Antibody Fv design against a bacterial IS200-like transposase domain

The target was a bacterial protein containing a transposase IS200-like domain. The site lay across helices, strands and a short loop, and presented a mixture of charged and hydrophobic side chains.

Target sequence: MNKNFATNRRSIRLPGFDYSEYGYYFVTICTYNREPLFGEIINGKIKLNDAGRIVFDEWNNTANIRKNVELDIFTVMPNHFHAIIKINRPVGANTPNEDRAYINTPNEDRAYINTPNEDRAYINTPLQSPKNNLGAIIRGFKSATTTKINLLLNSPGVPVWQRNYYEHIVREEDELNNIRQYILENPHSWVRDENNPKNF

Starting Fv: VH: QVQLVQSGSELKKPGASVKVSCKASGYLYGQDTMNWVRQAPGQGLEWMGWIEIIDGKPTYAQGFTGRFVFSLDTSVSTAYLQISSLKAEDTAVYYCARSGTTLGKKPSGIGSMDVWGQGTTVTVSS VL: DIQMTQSPSTLSASVGDRVTITCRASQSIIYNLAWYQQKPGKAPKLLIYKADSLASGVPSRFSGSGSGTEFTLTISSLQPDDFATYYCQQTYSTPRTFGQGTKLEIK

Computed backbone of the complex, before any changes:
Amino acid sequence: MNKNFATNRRSIRLPGFDYSEYGYYFVTICTYNREPLFGEIINGKIKLNDAGRIVFDEWNNTANIRKNVELDIFTVMPNHFHAIIKINRPVGANTPNEDRAYINTPNEDRAYINTPNEDRAYINTPLQSPKNNLGAIIRGFKSATTTKINLLLNSPGVPVWQRNYYEHIVREEDELNNIRQYILENPHSWVRDENNPKNF
Amino acid sequence: QVQLVQSGSELKKPGASVKVSCKASGYLYGQDTMNWVRQAPGQGLEWMGWIEIIDGKPTYAQGFTGRFVFSLDTSVSTAYLQISSLKAEDTAVYYCARSGTTLGKKPSGIGSMDVWGQGTTVTVSS
Amino acid sequence: DIQMTQSPSTLSASVGDRVTITCRASQSIIYNLAWYQQKPGKAPKLLIYKADSLASGVPSRFSGSGSGTEFTLTISSLQPDDFATYYCQQTYSTPRTFGQGTKLEIK
């Protein structure tokens, strides 16, 4: 399979394709040069090192930052990262529009709402397409992990991730369950994994 | 569907130790955490900390960094809370609770505790 | 650490009443707040996560709202089964602190 196929195709956006569709996205992000930066597989289980731990924690933090995002299963492999992420439609008119309404309506509620600039990155953009939200999530994740890992390793300016990532919208329950199973089994299947240097 | 079953109530003397178990039925994902929550008689809920399933790394709230030890045995899907040098003020109900992903179901949100054990009462009296 | 303050500490109400419980965080937690219900002798039960998302199996008369530092739990028409103690909890950072609780009593 072409690991970077979706990334190259995604740089050319087709007019009329509904990138605002909410639902589950399968993403894969590989390390620069497929370096096994995040740990090793021992007895079919990932043993994260400190860099891998940073990746694990930073992905979990995505749920704290982005309201209409829910984390499904994910795995940190020695040289790549798989996740399923659900991008929800804003719940009714109240959840994201309440944040906008509190900021843009009469001042009854302004005293307890953050300033507009602090909320703009993720709270005040409830009408962004799901695709734009995913791109921002992945860029932020890659940036934050790169910063923290390079601080850890005293290696400023060294790339951690490949520039692009694979993404795939998951439209059917059977496919979703198959991908969940793939992610769950990925550490057990590392011996045969095409990203494992031993299989080059 | 995860269920959490805790070990039975304990009556202890000051200075003794206790080990509370919390066995999960069903699968725990590496991204899940097992939380420990204390409730003293007539009091509210107090987050003691958690242990992360991926690598058994514990995190303790302030005040629980000494005599309280979390551990995990993934071979039997069981988390443990050990309290050493028991004091009368350790008398409480101790809950385990999972935070994590609900596969194929409505997500519960990271950090919220969607599955709770029944609680283990530890009574410390002289 | 983020302090969570609930108001009121005790609330008396009748069946059919609309009830509102508030929770304030000492700093912004964005929307990372959970609400729990606890009845005497039982484990807590998750009601609301991420400020306003209803947990599985929770009746629709329960709702949550708020963001930043101010949050509310509302019961639109109180039922006999709703007399319990309610806790908020911030889910933004460790330590994952609880509010002190609100006891909802029958009037």

All structures were computed, and every statement about binding is a prediction from a modeled interface, with nothing measured. Residues are numbered sequentially along each chain, without an antibody numbering scheme. Each variant was made from, and compared with, the best design up to that point, called the parent.

The first variant combined heavy-chain Gly30 to Arg and Leu103 to Glu. Gly30 had only grazed target Phe56, while Leu103 had rested against target Arg180. In short, the pair likely bound much worse. The model found no reliable pose. Crowding by the arginine or the loss of leucine packing could have been responsible, but the two were not separated.

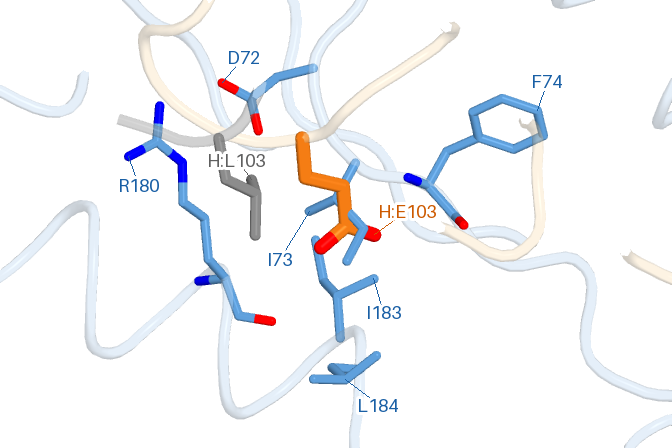
Heavy-chain Leu103 to Glu, overlaid on the parent's pose near target Arg180 and Leu184, with the old side chain gray, the new one orange and target residues blue. Throughout, dashed lines are the polar contacts of just the one model drawn; the text counts only contacts that most of the models share.

Heavy-chain Glu52 to Asn changed a CDR-H2 residue that formed a salt bridge with target Arg53 while sitting near the like-charged Asp57. Predicted affinity stood far below the parent's, and the complex could not be placed with confidence. Asparagine is shorter and neutral, so the salt bridge was probably worth more than any relief from repulsion.

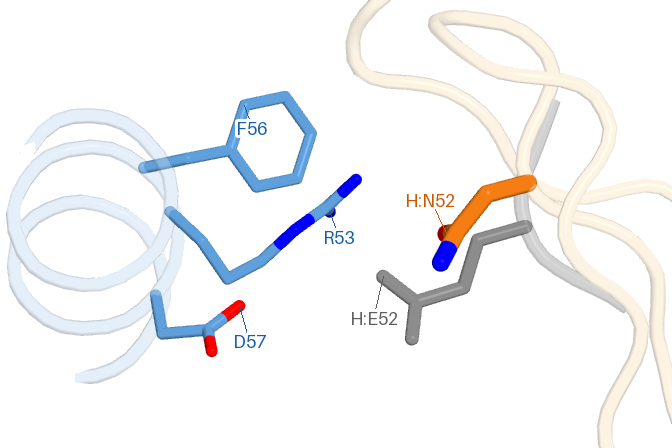
Heavy-chain Glu52 to Asn, with target Arg53, Phe56 and Asp57.

Heavy-chain Leu103 to Asn was paired with light-chain Lys50 to Leu. Leu103 had leaned on target Arg180, and Lys50 had hydrogen-bonded to the backbone of target Ala63 and Val69 and, through its own backbone, to Lys67. For this variant, the modeled interface bound far worse, with no trustworthy pose. A leucine side chain cannot donate hydrogen bonds, though the heavy-chain mutation may also have contributed.

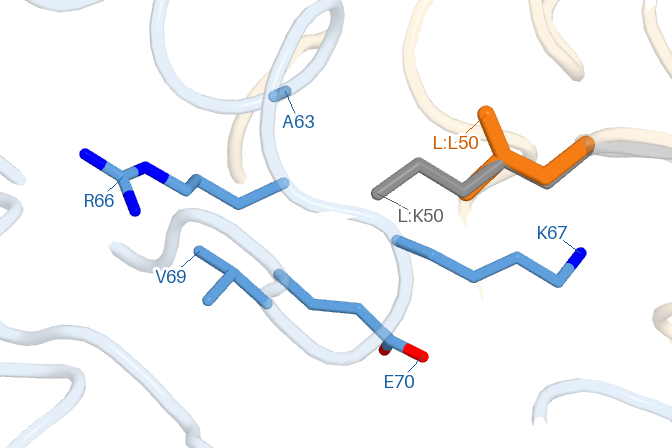
Light-chain Lys50 to Leu, overlaid on the parent's pose beside target Ala63, Lys67 and Val69.

Light-chain Lys50 to Glu altered the same CDR-L2 contact with target Ala63, Lys67 and Val69, this time alone. It greatly weakened predicted binding and left the pose uncertain. Backbone carbonyls pair well with lysine's amine, and neither glutamate nor the earlier leucine could supply such a donor. Nearby target Glu70 may also have repelled the new charge.

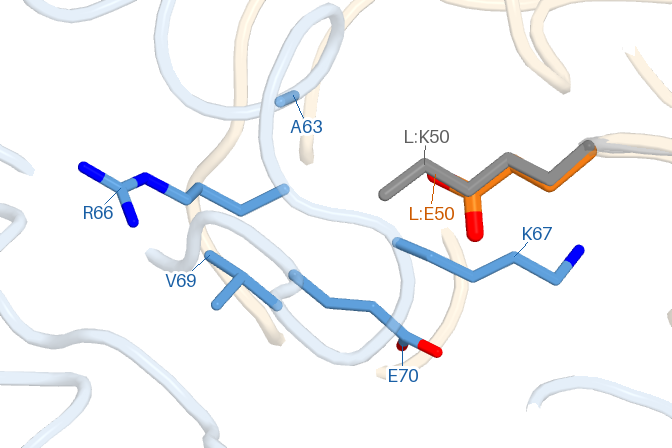
Light-chain Lys50 to Glu, overlaid on the parent's pose near target Ala63, Val69 and Glu70.

Heavy-chain Ile110 to Gln replaced a CDR-H3 side chain that lay against target Leu71. The model said this strengthened the interface. Glutamine kept that contact and added a hydrogen bond to the Leu71 backbone, while light-chain Tyr31 gained packing on target Asn64 and Ile65. An amide on a long side chain apparently suited an exposed strand backbone. This variant became the parent.

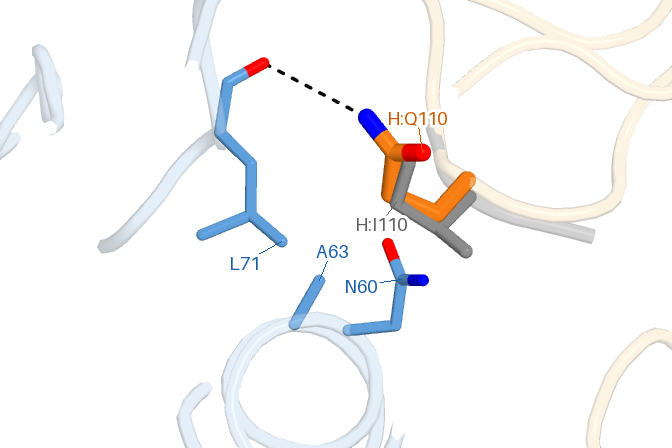
Heavy-chain Ile110 to Gln, with target Asn60, Ala63 and Leu71.

Light-chain Tyr31 to Phe was tried next. This CDR-L1 tyrosine had hydrogen-bonded along the target backbone from Ala63 to Lys67 and packed against most of that stretch. Binding dropped sharply, per the model, and no dependable pose emerged. Only the hydroxyl had been removed, suggesting that it anchored the ring where the target helix turned into a loop.

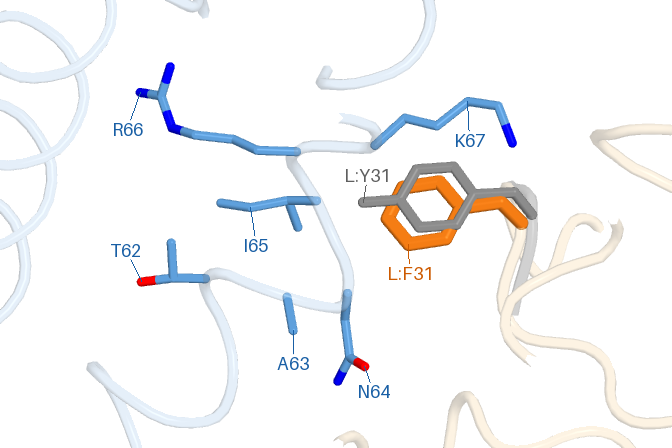
Light-chain Tyr31 to Phe, overlaid on the parent's pose along target Thr62 to Lys67.

Heavy-chain Tyr29 to Phe came together with heavy-chain Leu103 to Thr. Tyr29 had sat against target Ile73 and Leu184, whereas Leu103 had no persistent contact in this parent. The upshot was likely much worse binding. The model did not settle on a pose, and the earlier contacts offered little explanation, since phenylalanine should pack much like tyrosine. Either mutation might have disturbed its own loop.

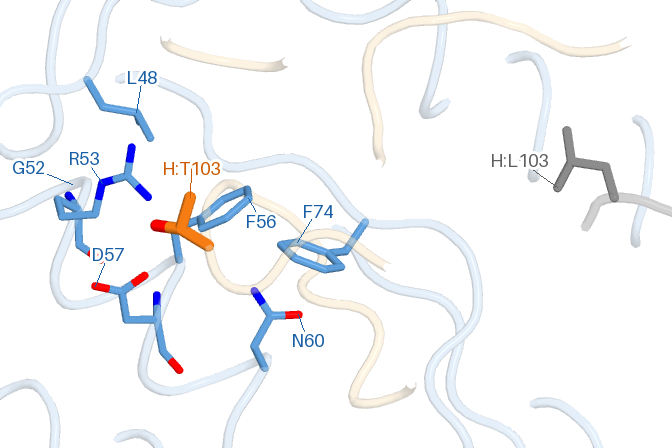
Heavy-chain Leu103 to Thr, overlaid on the parent's pose, with target Arg53, Phe56 and Phe74 among the residues drawn.

Heavy-chain Gly56 to Glu and light-chain Ser53 to Arg changed two positions that had no regular contact with the target. Computed affinity stood above the parent's. Glu56 remained out of contact, but light-chain Arg53 hydrogen-bonded to target Asn68 and the Arg89 backbone and lay against Val91. Light-chain Tyr92 also picked up packing on target Asn64. Arginine's reach was a plausible cause, although neither mutation was tested alone. Both were carried forward.

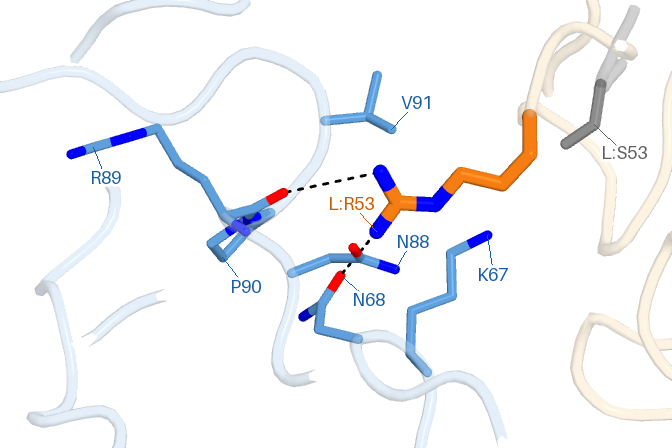
Light-chain Ser53 to Arg, with target Asn68, Arg89 and Val91.

Heavy-chain Thr102 to Val altered a CDR-H3 residue with no lasting target contact. For this variant, the interface was predicted to bind better. Val102 packed against target Asp72 and Ile73, probably because trading a hydroxyl for a methyl suited that partly hydrophobic patch. In the same loop, Thr101 gained a hydrogen bond to the target Asp72 backbone, the Lys105 backbone bonded to target Arg180, and Pro107 met target Tyr24. Heavy-chain Leu103 lost contact with Arg180, and light-chain Lys50 and Arg53 lost their bonds to target Val69 and Asn68, respectively. This variant became the parent.

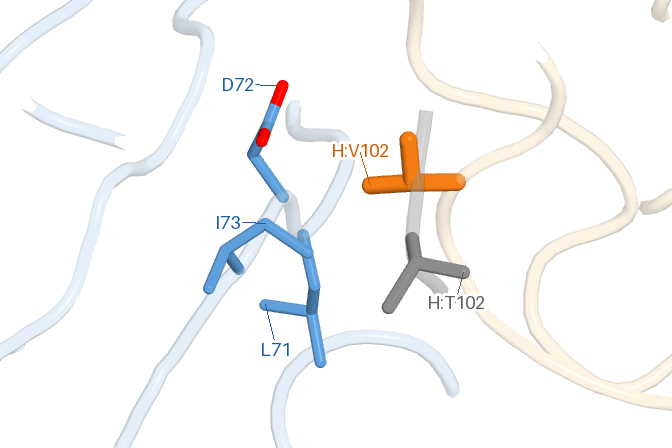
Heavy-chain Thr102 to Val, with target Leu71, Asp72 and Ile73.

Heavy-chain Tyr27 to Phe removed the hydroxyl from a CDR-H1 residue that only brushed target Leu184. It substantially weakened modeled binding. Phe27 did pack against Leu184, and heavy-chain Lys105 gained a salt bridge with target Glu173, while light-chain Tyr92 lost its packing on target Asn64. These contacts did not explain so large a fall.

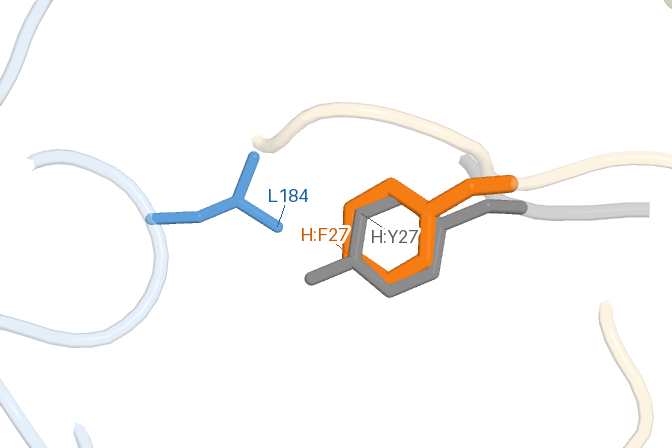
Heavy-chain Tyr27 to Phe, beside target Leu184.

Heavy-chain Tyr29 to Gly removed the ring lying on target Ile73 and Leu184. The model said this severely weakened the interface. Glycine made no sustained contact, and heavy-chain Val102 lost Ile73 too. Light-chain Tyr49 and Tyr92 came away from target Glu70 and Asn64, although heavy-chain Ile54 gained target Leu48. The ring had probably helped seat the Fv, and the earlier phenylalanine variant left open whether its hydroxyl also mattered.

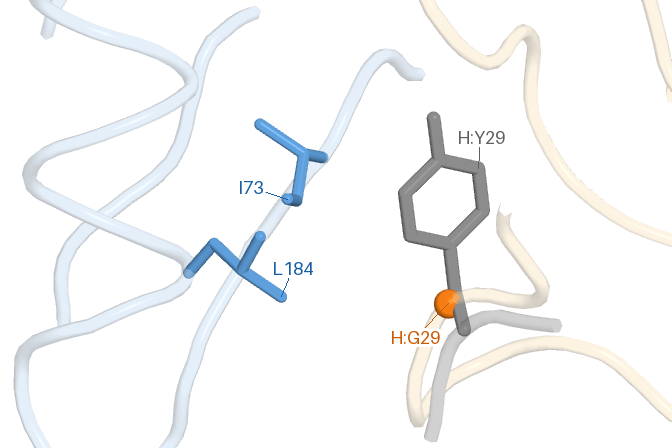
Heavy-chain Tyr29 to Gly, with target Ile73 and Leu184.

Heavy-chain Lys106 to Gln was tried at a CDR-H3 position in marginal contact with target Tyr24 and Arg180. Binding held about steady, per the model. Glutamine touched the same residues just as lightly, suggesting that the charge mattered little here. The parent was retained.

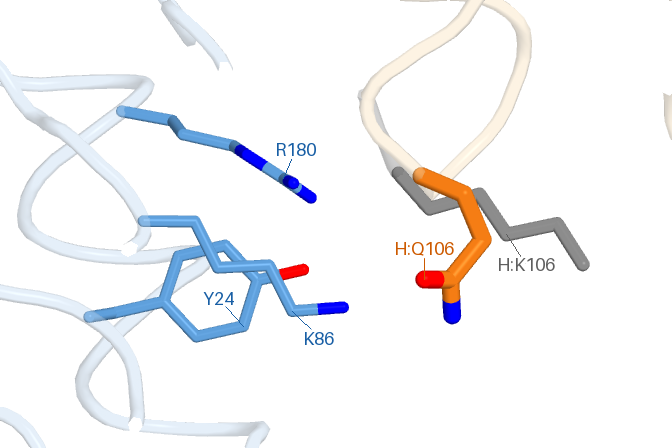
Heavy-chain Lys106 to Gln, with target Tyr24, Lys86 and Arg180.

Light-chain Asp52 to Asn neutralized a CDR-L2 residue that formed a salt bridge with target Lys67. The short version was a prediction of far worse binding, with no convincing pose. Because the two side chains are nearly the same shape, the negative charge was probably what counted.

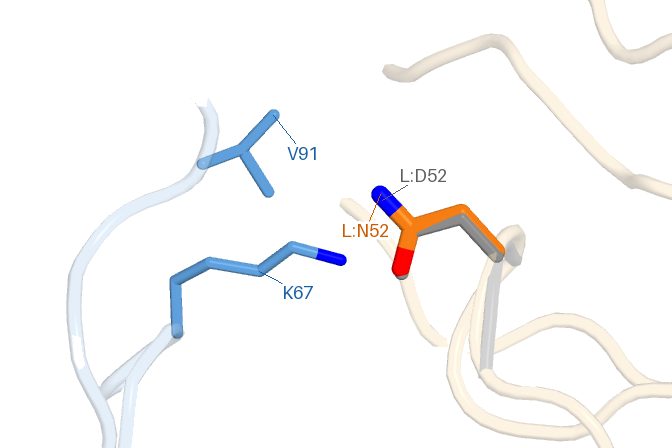
Light-chain Asp52 to Asn, overlaid on the parent's pose near target Lys67 and Val91.

Heavy-chain Gln110 to Ser shortened the side chain that rested on target Glu70 and hydrogen-bonded to the Leu71 backbone. Expected affinity fell well below the parent's. Serine held no stable contact, and light-chain Tyr49 and Arg53 both lost their packing on Glu70. Across the residues tried here, isoleucine offered bulk, serine offered polarity, and glutamine seemed to do best by combining reach with a hydrogen bond.

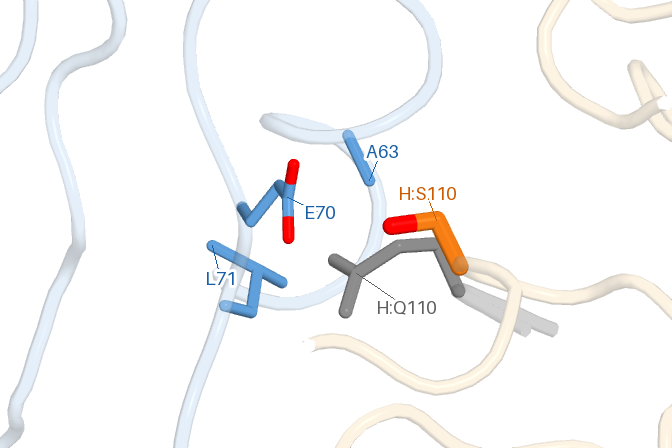
Heavy-chain Gln110 to Ser, with target Ala63, Glu70 and Leu71.

The best design overall carried heavy-chain Gly56 to Glu, Thr102 to Val and Ile110 to Gln, plus light-chain Ser53 to Arg. It was predicted to bind far better than the starting Fv, with a confidently modeled interface.

Final Fv: VH: QVQLVQSGSELKKPGASVKVSCKASGYLYGQDTMNWVRQAPGQGLEWMGWIEIIDEKPTYAQGFTGRFVFSLDTSVSTAYLQISSLKAEDTAVYYCARSGTVLGKKPSGQGSMDVWGQGTTVTVSS VL: DIQMTQSPSTLSASVGDRVTITCRASQSIIYNLAWYQQKPGKAPKLLIYKADRLASGVPSRFSGSGSGTEFTLTISSLQPDDFATYYCQQTYSTPRTFGQGTKLEIK

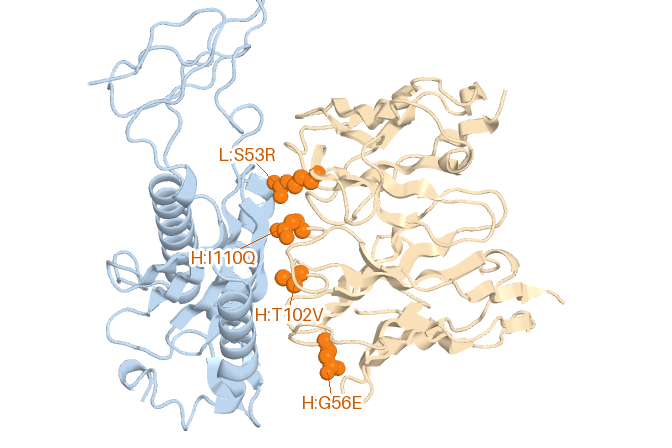
The final complex, with the target pale blue, the Fv pale orange and the side chains that differ from the start as orange spheres.

The predictions favored a binder that combined hydrogen bonds to the target backbone with salt bridges and hydrophobic packing. Along target Ala63 to Lys67, they favored light-chain Tyr31 with its hydroxyl and Lys50 as a donor. Light-chain Arg53, never tested alone, ended up bonded to the target Lys67 and Val69 backbone. Target Leu71 suited a long polar side chain at heavy-chain 110, while Ile73 and Leu184 suited the packing supplied by heavy-chain Val102 and Tyr29. Target Arg53 and Lys67 called for acidic partners, heavy-chain Glu52 and light-chain Asp52 respectively. Heavy-chain Gln31, Ile54 and Asp55 also contacted the target but were not varied.

The predictions argued against neutralizing heavy-chain Glu52 or light-chain Asp52, reversing the charge of light-chain Lys50, shrinking heavy-chain Tyr29 or Gln110, and removing the hydroxyl from light-chain Tyr31 or heavy-chain Tyr27. Heavy-chain Leu103 was changed only alongside other mutations, so its role remained unresolved, and heavy-chain Lys106 tolerated glutamine.